# Editing a minibinder against UPF0342 protein SAMN02745885_00410

The target was UPF0342 protein SAMN02745885_00410 from Carboxydocella.

Target sequence: MVNVYDKAYELARALKASPEFLSYTKIKEKLEKDKETWQRIVDFRQKQLEIQARQLQGQKIEEELSQLQNLFNLLAANRDIAEFFQAEYAFSRLMFDIQKIIGEAVGLDMDWEKQMKTGS

Starting binder sequence: PTKREILRRGVKLPDELMELMKKIDKDEKKGEGITNKDLFEALYLLGIMQENPIVFYYKNEIKKE

Predicted complex (target, then binder):
């Protein structure tokens, strides 16, 4: 009998050894040593979280999102910051893909939508 | 905006992200790098998906009284 938790720990180890995770942690550690640059990234992330919270509450955020994109472009002119965001995307993409694979395998990705249609 | 409108927005986000990921993949296969615009949008959408309460919106629908 397959032990699901054993497989989950195997996946976690594979994730920590993945090129995506290693690249992300390497550039993150480099940037953390540059306190001024790292603080700019932290401030950007904090502003992003504030805007996302307002969006999830249904507030209009188009102007703030445009300003955030402009700030992102300014930060990404720094080569190390651009590498950080690219590595963050690669690792976040990997995590998203894994969650999608699991959800599709067990049929969870569409269950809520199907149940909302069960009026007939 | 209502809770129904928020939930409707959450249901559409995976499609937007998947389309953007397809574009990024096509650009990279052509040897082109990811643009700042696409990178920002992808990171923004991924942030919403991973910490987005849409996963738990079913509970919020039950609690509306």

All structures and binding effects described here were predicted by computation, and none was measured.

## 1. L43E and Q50E

Together, the binder edits L43E and Q50E appeared inconsequential for predicted binding. L43, in the binder's second helix, had rested against target F72, F85, E88 and Y89. Glutamate lost the two phenylalanines and sat close to the like charge of E88, but formed a salt bridge with target R45 and a hydrogen bond to the Y89 backbone. Binder position 50 lost its faint contact with target S92 and M95, and the pose shifted. Polar gains may have offset the lost hydrophobic contact. The starting design remained the running best.

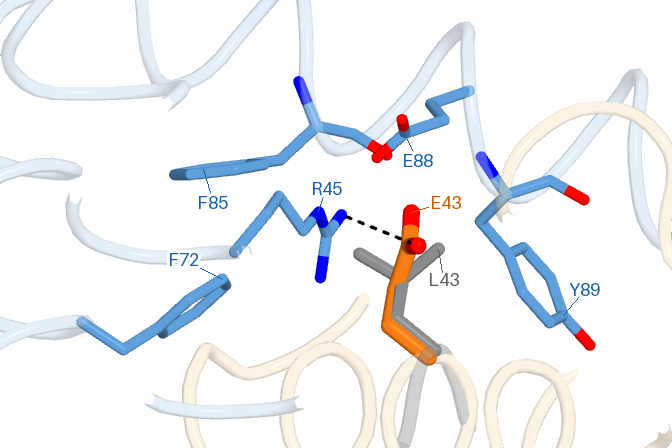
L43E, with the old side chain in gray, the new one in orange and target R45, F72, F85, E88 and Y89 in blue. Each close-up shows one of several predicted models, with close polar atoms joined by dashes; some don't hold up in repeat predictions, and the text doesn't count them.

## 2. I6V and E61N

In silico, I6V with E61N left affinity about the same. I6, in the binder's first helix, had touched target L56, Q57 and G58, whereas the shorter valine reached only L56. Binder position 61, in the third helix, had no lasting target contact with either side chain. The pose shifted, and the mutant was not kept.

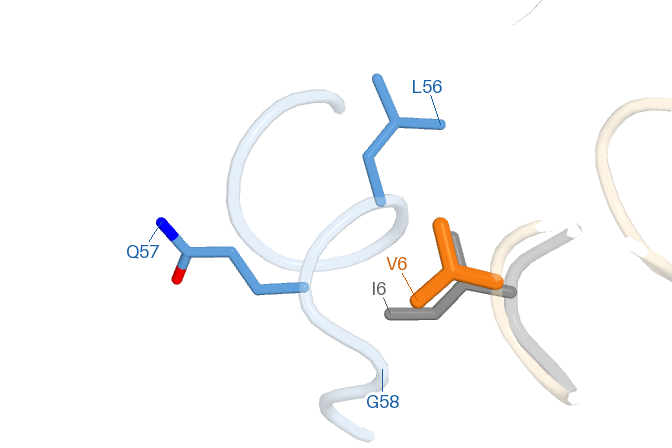
I6V beside target L56, Q57 and G58.

## 3. M21I

The M21I mutant's predicted engagement with the target held steady. Methionine in the binder's first helix had lain against target R93 and F96, and isoleucine did the same. A branched hydrophobic side chain seemed to serve as well as a flexible one, and the running best was unchanged.

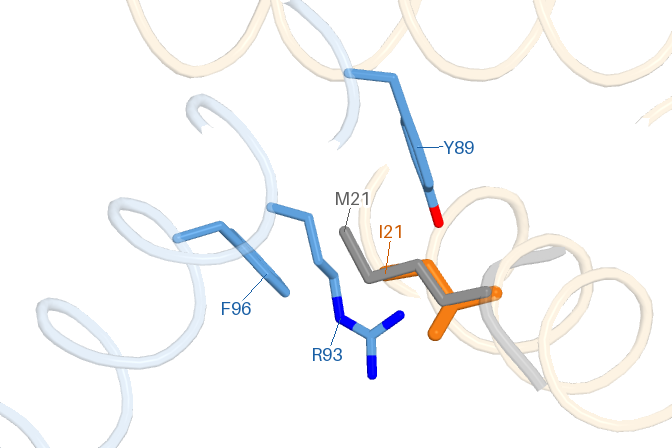
M21I near target Y89, R93 and F96.

## 4. L39M and Q50N

L39M with Q50N appeared neutral for modelled binding. In the binder's second helix, methionine preserved leucine's contacts with target F72, F85, Q86 and Y89, a largely aromatic patch suited to either residue. N50 replaced a glancing contact with a hydrogen bond to the backbone of target S92 and a contact with F96. Elsewhere, binder N36 reached target F72, while binder Y44 lost target L68. These exchanges brought no net benefit, and neither edit was retained.

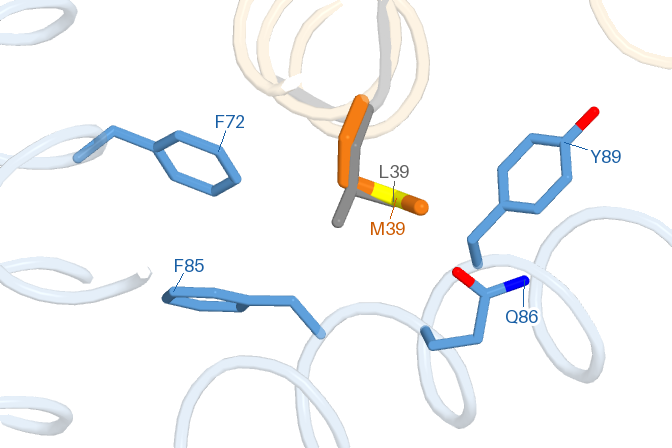
L39M among target F72, F85, Q86 and Y89.

## 5. M18I

In silico, M18I made little difference to affinity. M18, in the binder's first helix, had spanned target F96 and K100, while the shorter isoleucine kept only F96. This suggested that the lysine contact contributed little. The starting design was still the running best.

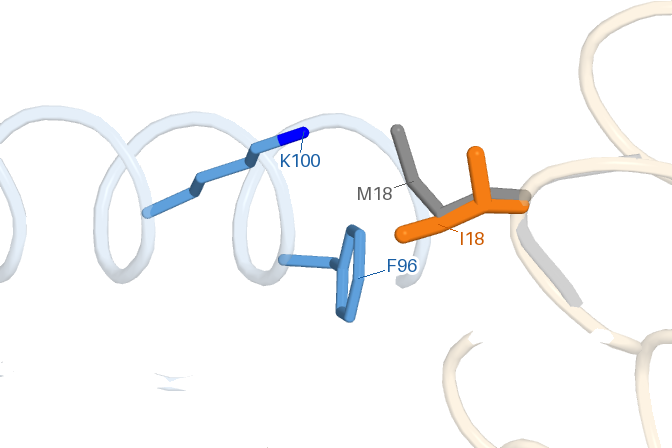
M18I beside target F96 and K100.

## 6. L43I and L46I

The mutant carrying L43I and L46I was predicted to engage the target much as before. Both edits moved a side-chain branch closer to the backbone of the binder's second helix. I43 kept target F72 and F85, lost E88 and Y89, and made a backbone hydrogen bond to target Q48. I46 kept target Y89 and S92 but lost F96. The remaining hydrophobic contacts, perhaps helped by the new bond, seemed sufficient. The edits were not carried forward.

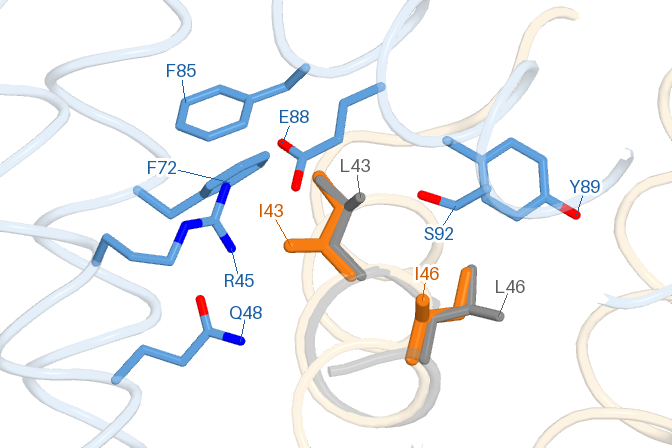
L43I and L46I with target R45, Q48, F72, F85, E88, Y89 and S92.

## 7. I6W

I6W appeared to have no real bearing on computed binding. Despite its size, tryptophan touched only target L56, giving up isoleucine's contacts with Q57 and G58. Valine had done likewise in mutant 2, so this part of the binder's first helix seemed fairly indifferent to bulk. I6 was retained.

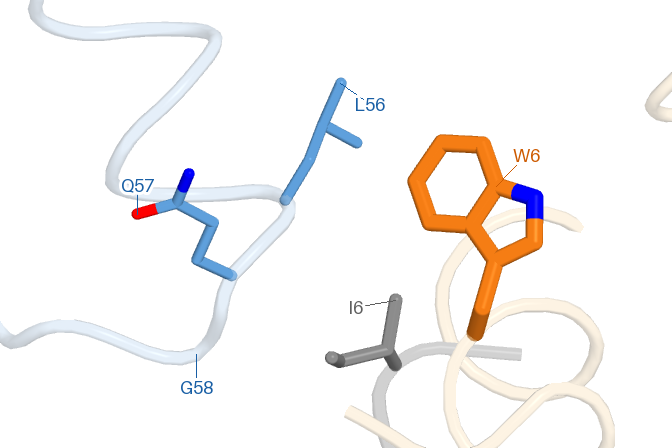
I6W near target L56, Q57 and G58.

## 8. D25N and Y58R

In silico, D25N with Y58R did not appreciably alter affinity. D25, in the binder's first helix, had formed a salt bridge with target R93, which the neutral asparagine reduced to a hydrogen bond. Y58, in the third helix, had leaned on target W112, whereas arginine found no stable partner. Neither the charge pair nor the aromatic contact seemed essential. The running best stayed in place.

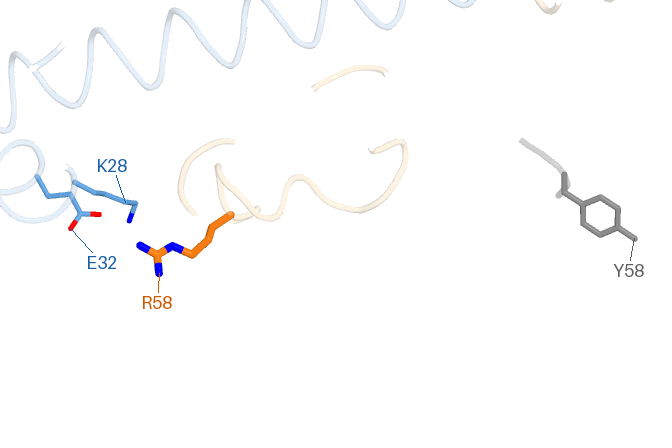
Y58R with target K28 and E32, the old binder laid onto the new pose.

## 9. I54E

The I54E mutant's predicted engagement with the target intensified. Neither isoleucine nor glutamate at this position in the binder's third helix made a persistent target contact, so direct contacts did not explain the gain. Two hydrogen bonds appeared elsewhere, from the backbone of binder L43 to target Q48 and from binder Y57 to target Q99. Replacing a hydrophobic side chain with a charged one may have changed how the helix settled. This mutant became the running best, and I54E was carried forward.

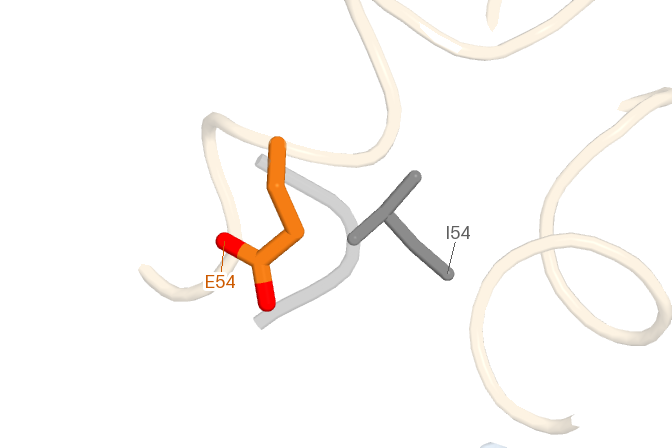
I54E, with no target residue close enough to be drawn.

## 10. I34L

Added to the I54E design, I34L appeared inconsequential for predicted binding. I34, in the loop before the binder's second helix, had rested on target Y89, which leucine only grazed. Other binder residues also covered that ring, which may explain why the loosening mattered little. The edit was dropped.

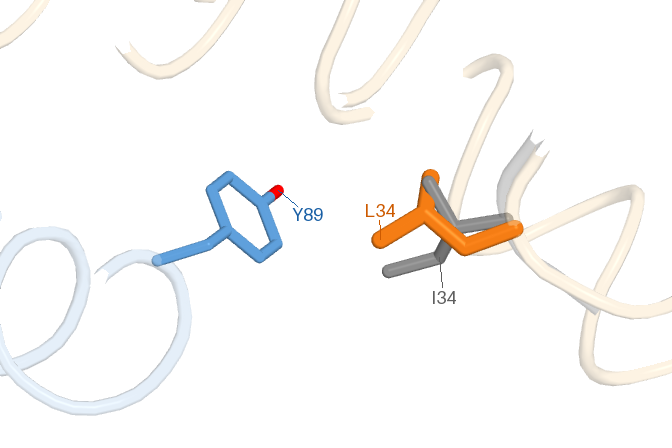
I34L beside target Y89.

## 11. M18E and Y44V

In silico, M18E with Y44V lowered affinity for the target. Y44, in the binder's second helix, had contacted target Q48, I51, Q52, L65 and L68, with a hydrogen bond to Q55 and another from its own backbone to Q52. Valine, lacking both the ring and the hydroxyl, kept only a contact with Q52.

Binder E18 preserved methionine's contacts with target F96 and K100 and added a salt bridge to K100, while binder P14 came to touch F96. Losing the tyrosine was therefore the more plausible cause of the decline, although the edits were not tested separately. The I54E design remained the running best.

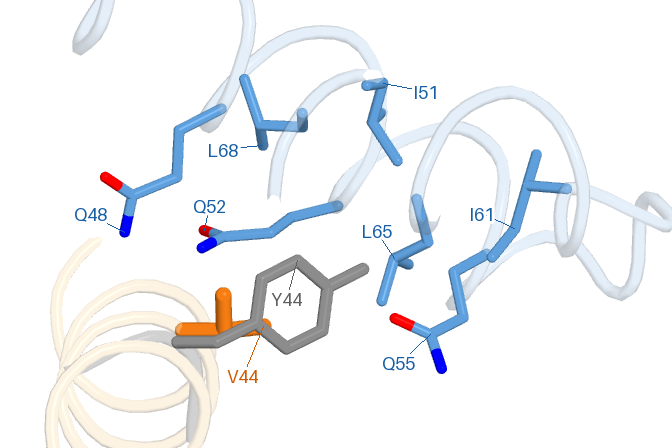
Y44V among target Q48, I51, Q52, Q55, I61, L65 and L68.

## 12. P14M and G47S

With P14M and G47S, predicted engagement with the target intensified greatly. P14, in the binder's first helix, had made no consistent target contact in the running best, while methionine reached target F96. G47, in the second helix, had only brushed target Q48 and Q52, while serine hydrogen-bonded to both. A hydrophobic chain suits the phenylalanine ring, and a small hydroxyl suits the glutamine amides. Replacing proline and glycine may also have steadied the helices.

Elsewhere, binder L46 gained target R93 and binder Y57 gained target G103. Binder Y44 traded the hydrogen bond from its own backbone for one to the backbone of target Q52. Binder I34 lost target Y89, and the backbone bond from binder L43 to target Q48 disappeared. Neither edit could be credited alone, and both joined I54E in the new running best.

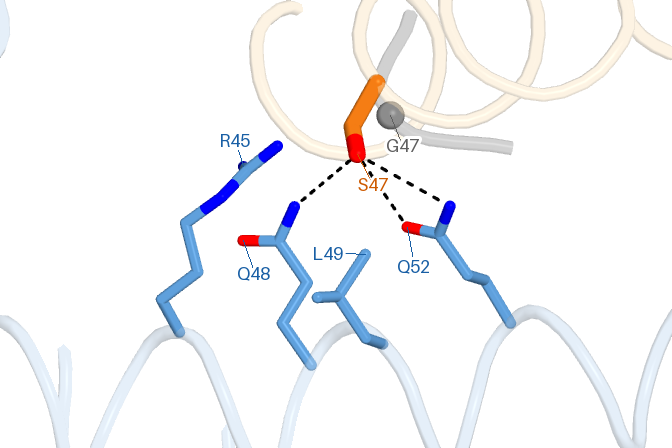
G47S near target R45, Q48, L49 and Q52.

## 13. M21I

On the new background, M21I again appeared neutral for modelled binding. Isoleucine reproduced methionine's contacts with target R93 and F96, as in mutant 3. The nearby M14 had apparently not made this site more selective, and M21 was retained.

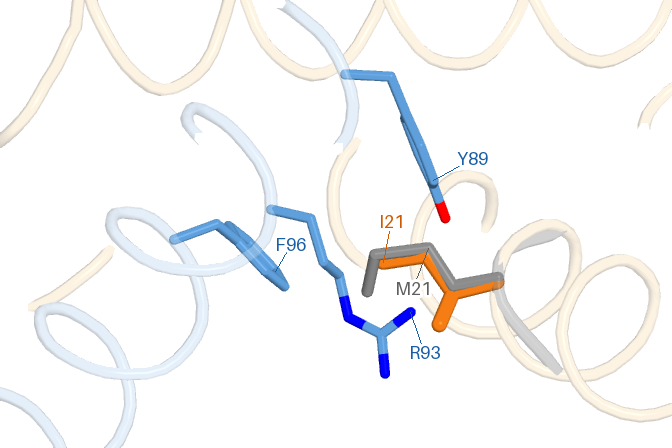
M21I with target Y89, R93 and F96.

## 14. E41M

In silico, E41M left affinity essentially unchanged. E41, in the binder's second helix, had only skimmed target Q69. Methionine met target L65, a suitable hydrophobic partner, and binder K37 picked up Q69. These contacts may have been too peripheral to matter, and the edit was not kept.

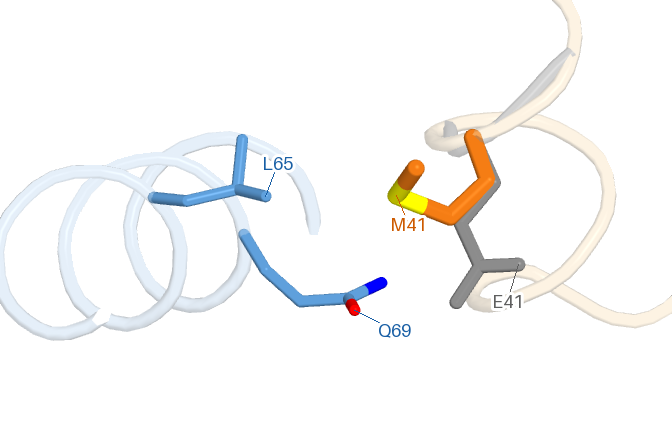
E41M beside target L65 and Q69.

## 15. M21F

The M21F mutant's engagement with the target was expected to stay level. Phenylalanine kept methionine's contacts with target R93 and F96 and extended to Y89. Binder I34 also regained target Y89, and binder Y57 reached target I102. As with isoleucine, the site accepted another hydrophobic shape without favoring it. The running best was unchanged.

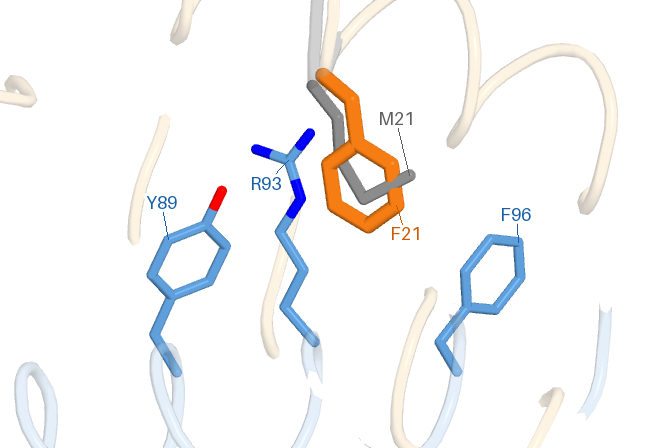
M21F against target Y89, R93 and F96.

## 16. G10L

G10L appeared to matter little for predicted binding. Glycine in the binder's first helix had scarcely reached target L56, and leucine made fuller contact. The pairing was chemically reasonable, but binder R9 and I48 already touched L56, perhaps leaving little to gain. The edit was not retained.

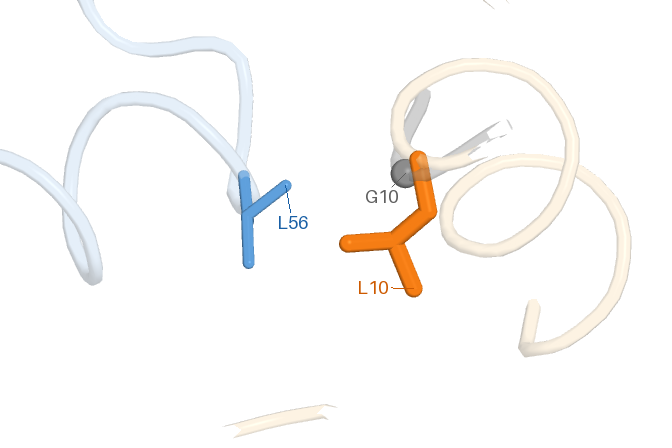
G10L beside target L56.

## 17. R9I

In silico, R9I had little effect on affinity. R9, in the binder's first helix, had hydrogen-bonded to the backbone of target L56 and touched L56 and G58. Isoleucine kept only the nonpolar contact with L56, suggesting that the hydrogen bond was dispensable. The running best again stood.

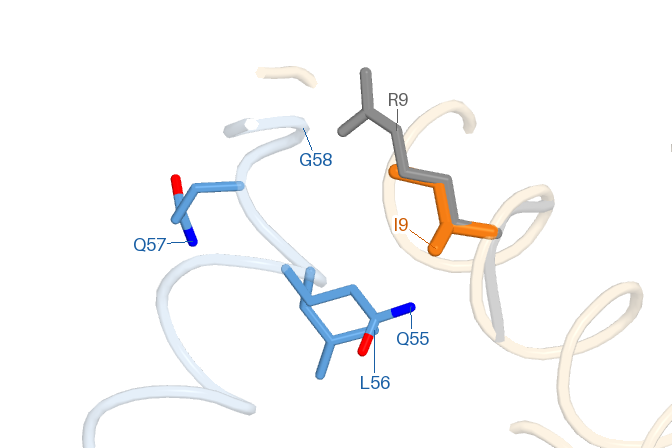
R9I near target Q55, L56, Q57 and G58.

## The final design

The best design was mutant 12, carrying P14M, G47S and I54E. Its predicted binding was far better than that of the starting design, and its interface was modelled with confidence.

Final binder sequence: PTKREILRRGVKLMDELMELMKKIDKDEKKGEGITNKDLFEALYLLSIMQENPEVFYYKNEIKKE

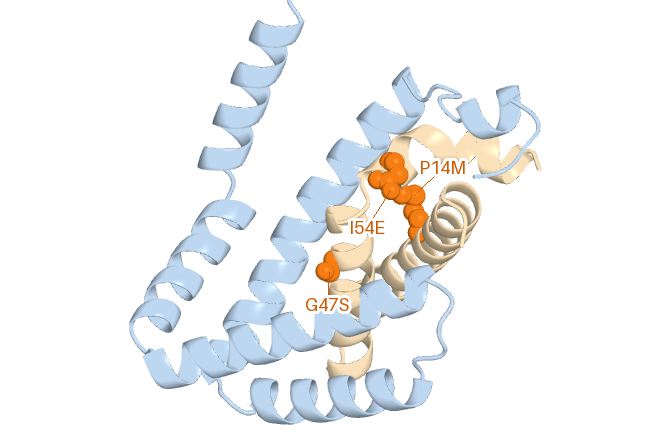
The final complex, with the target in pale blue, the binder in pale orange and the side chains that differ from the start as orange spheres.

## What the target wants from a binder

The predictions favored a largely hydrophobic second helix, with binder L39, F40, L43 and L46 covering the target surface around F72, F85, Y89 and F96. They favored a large aromatic side chain able to hydrogen-bond at binder position 44, where tyrosine reached target I51, L65, L68 and Q55. The largest predicted gain paired a small hydroxyl at binder position 47, facing target Q48 and Q52, with a hydrophobic side chain at position 14, facing target F96. Binder L17, M18, M21, M49 and F56 also surrounded that ring. Glutamate was preferred to isoleucine at binder position 54, apparently for indirect reasons.

The main thing to avoid, on these predictions, was shrinking Y44, with the caveat that this edit was only tried alongside M18E. Keeping both proline at 14 and glycine at 47 was also less favorable. Extra hydrophobic contact at binder positions 10, 21 and 41 brought no predicted benefit, nor did more bulk at 6. Positions 39 and 43 tolerated the replacements tried in paired edits, while F40 was never varied, so its importance was inferred from its contacts alone.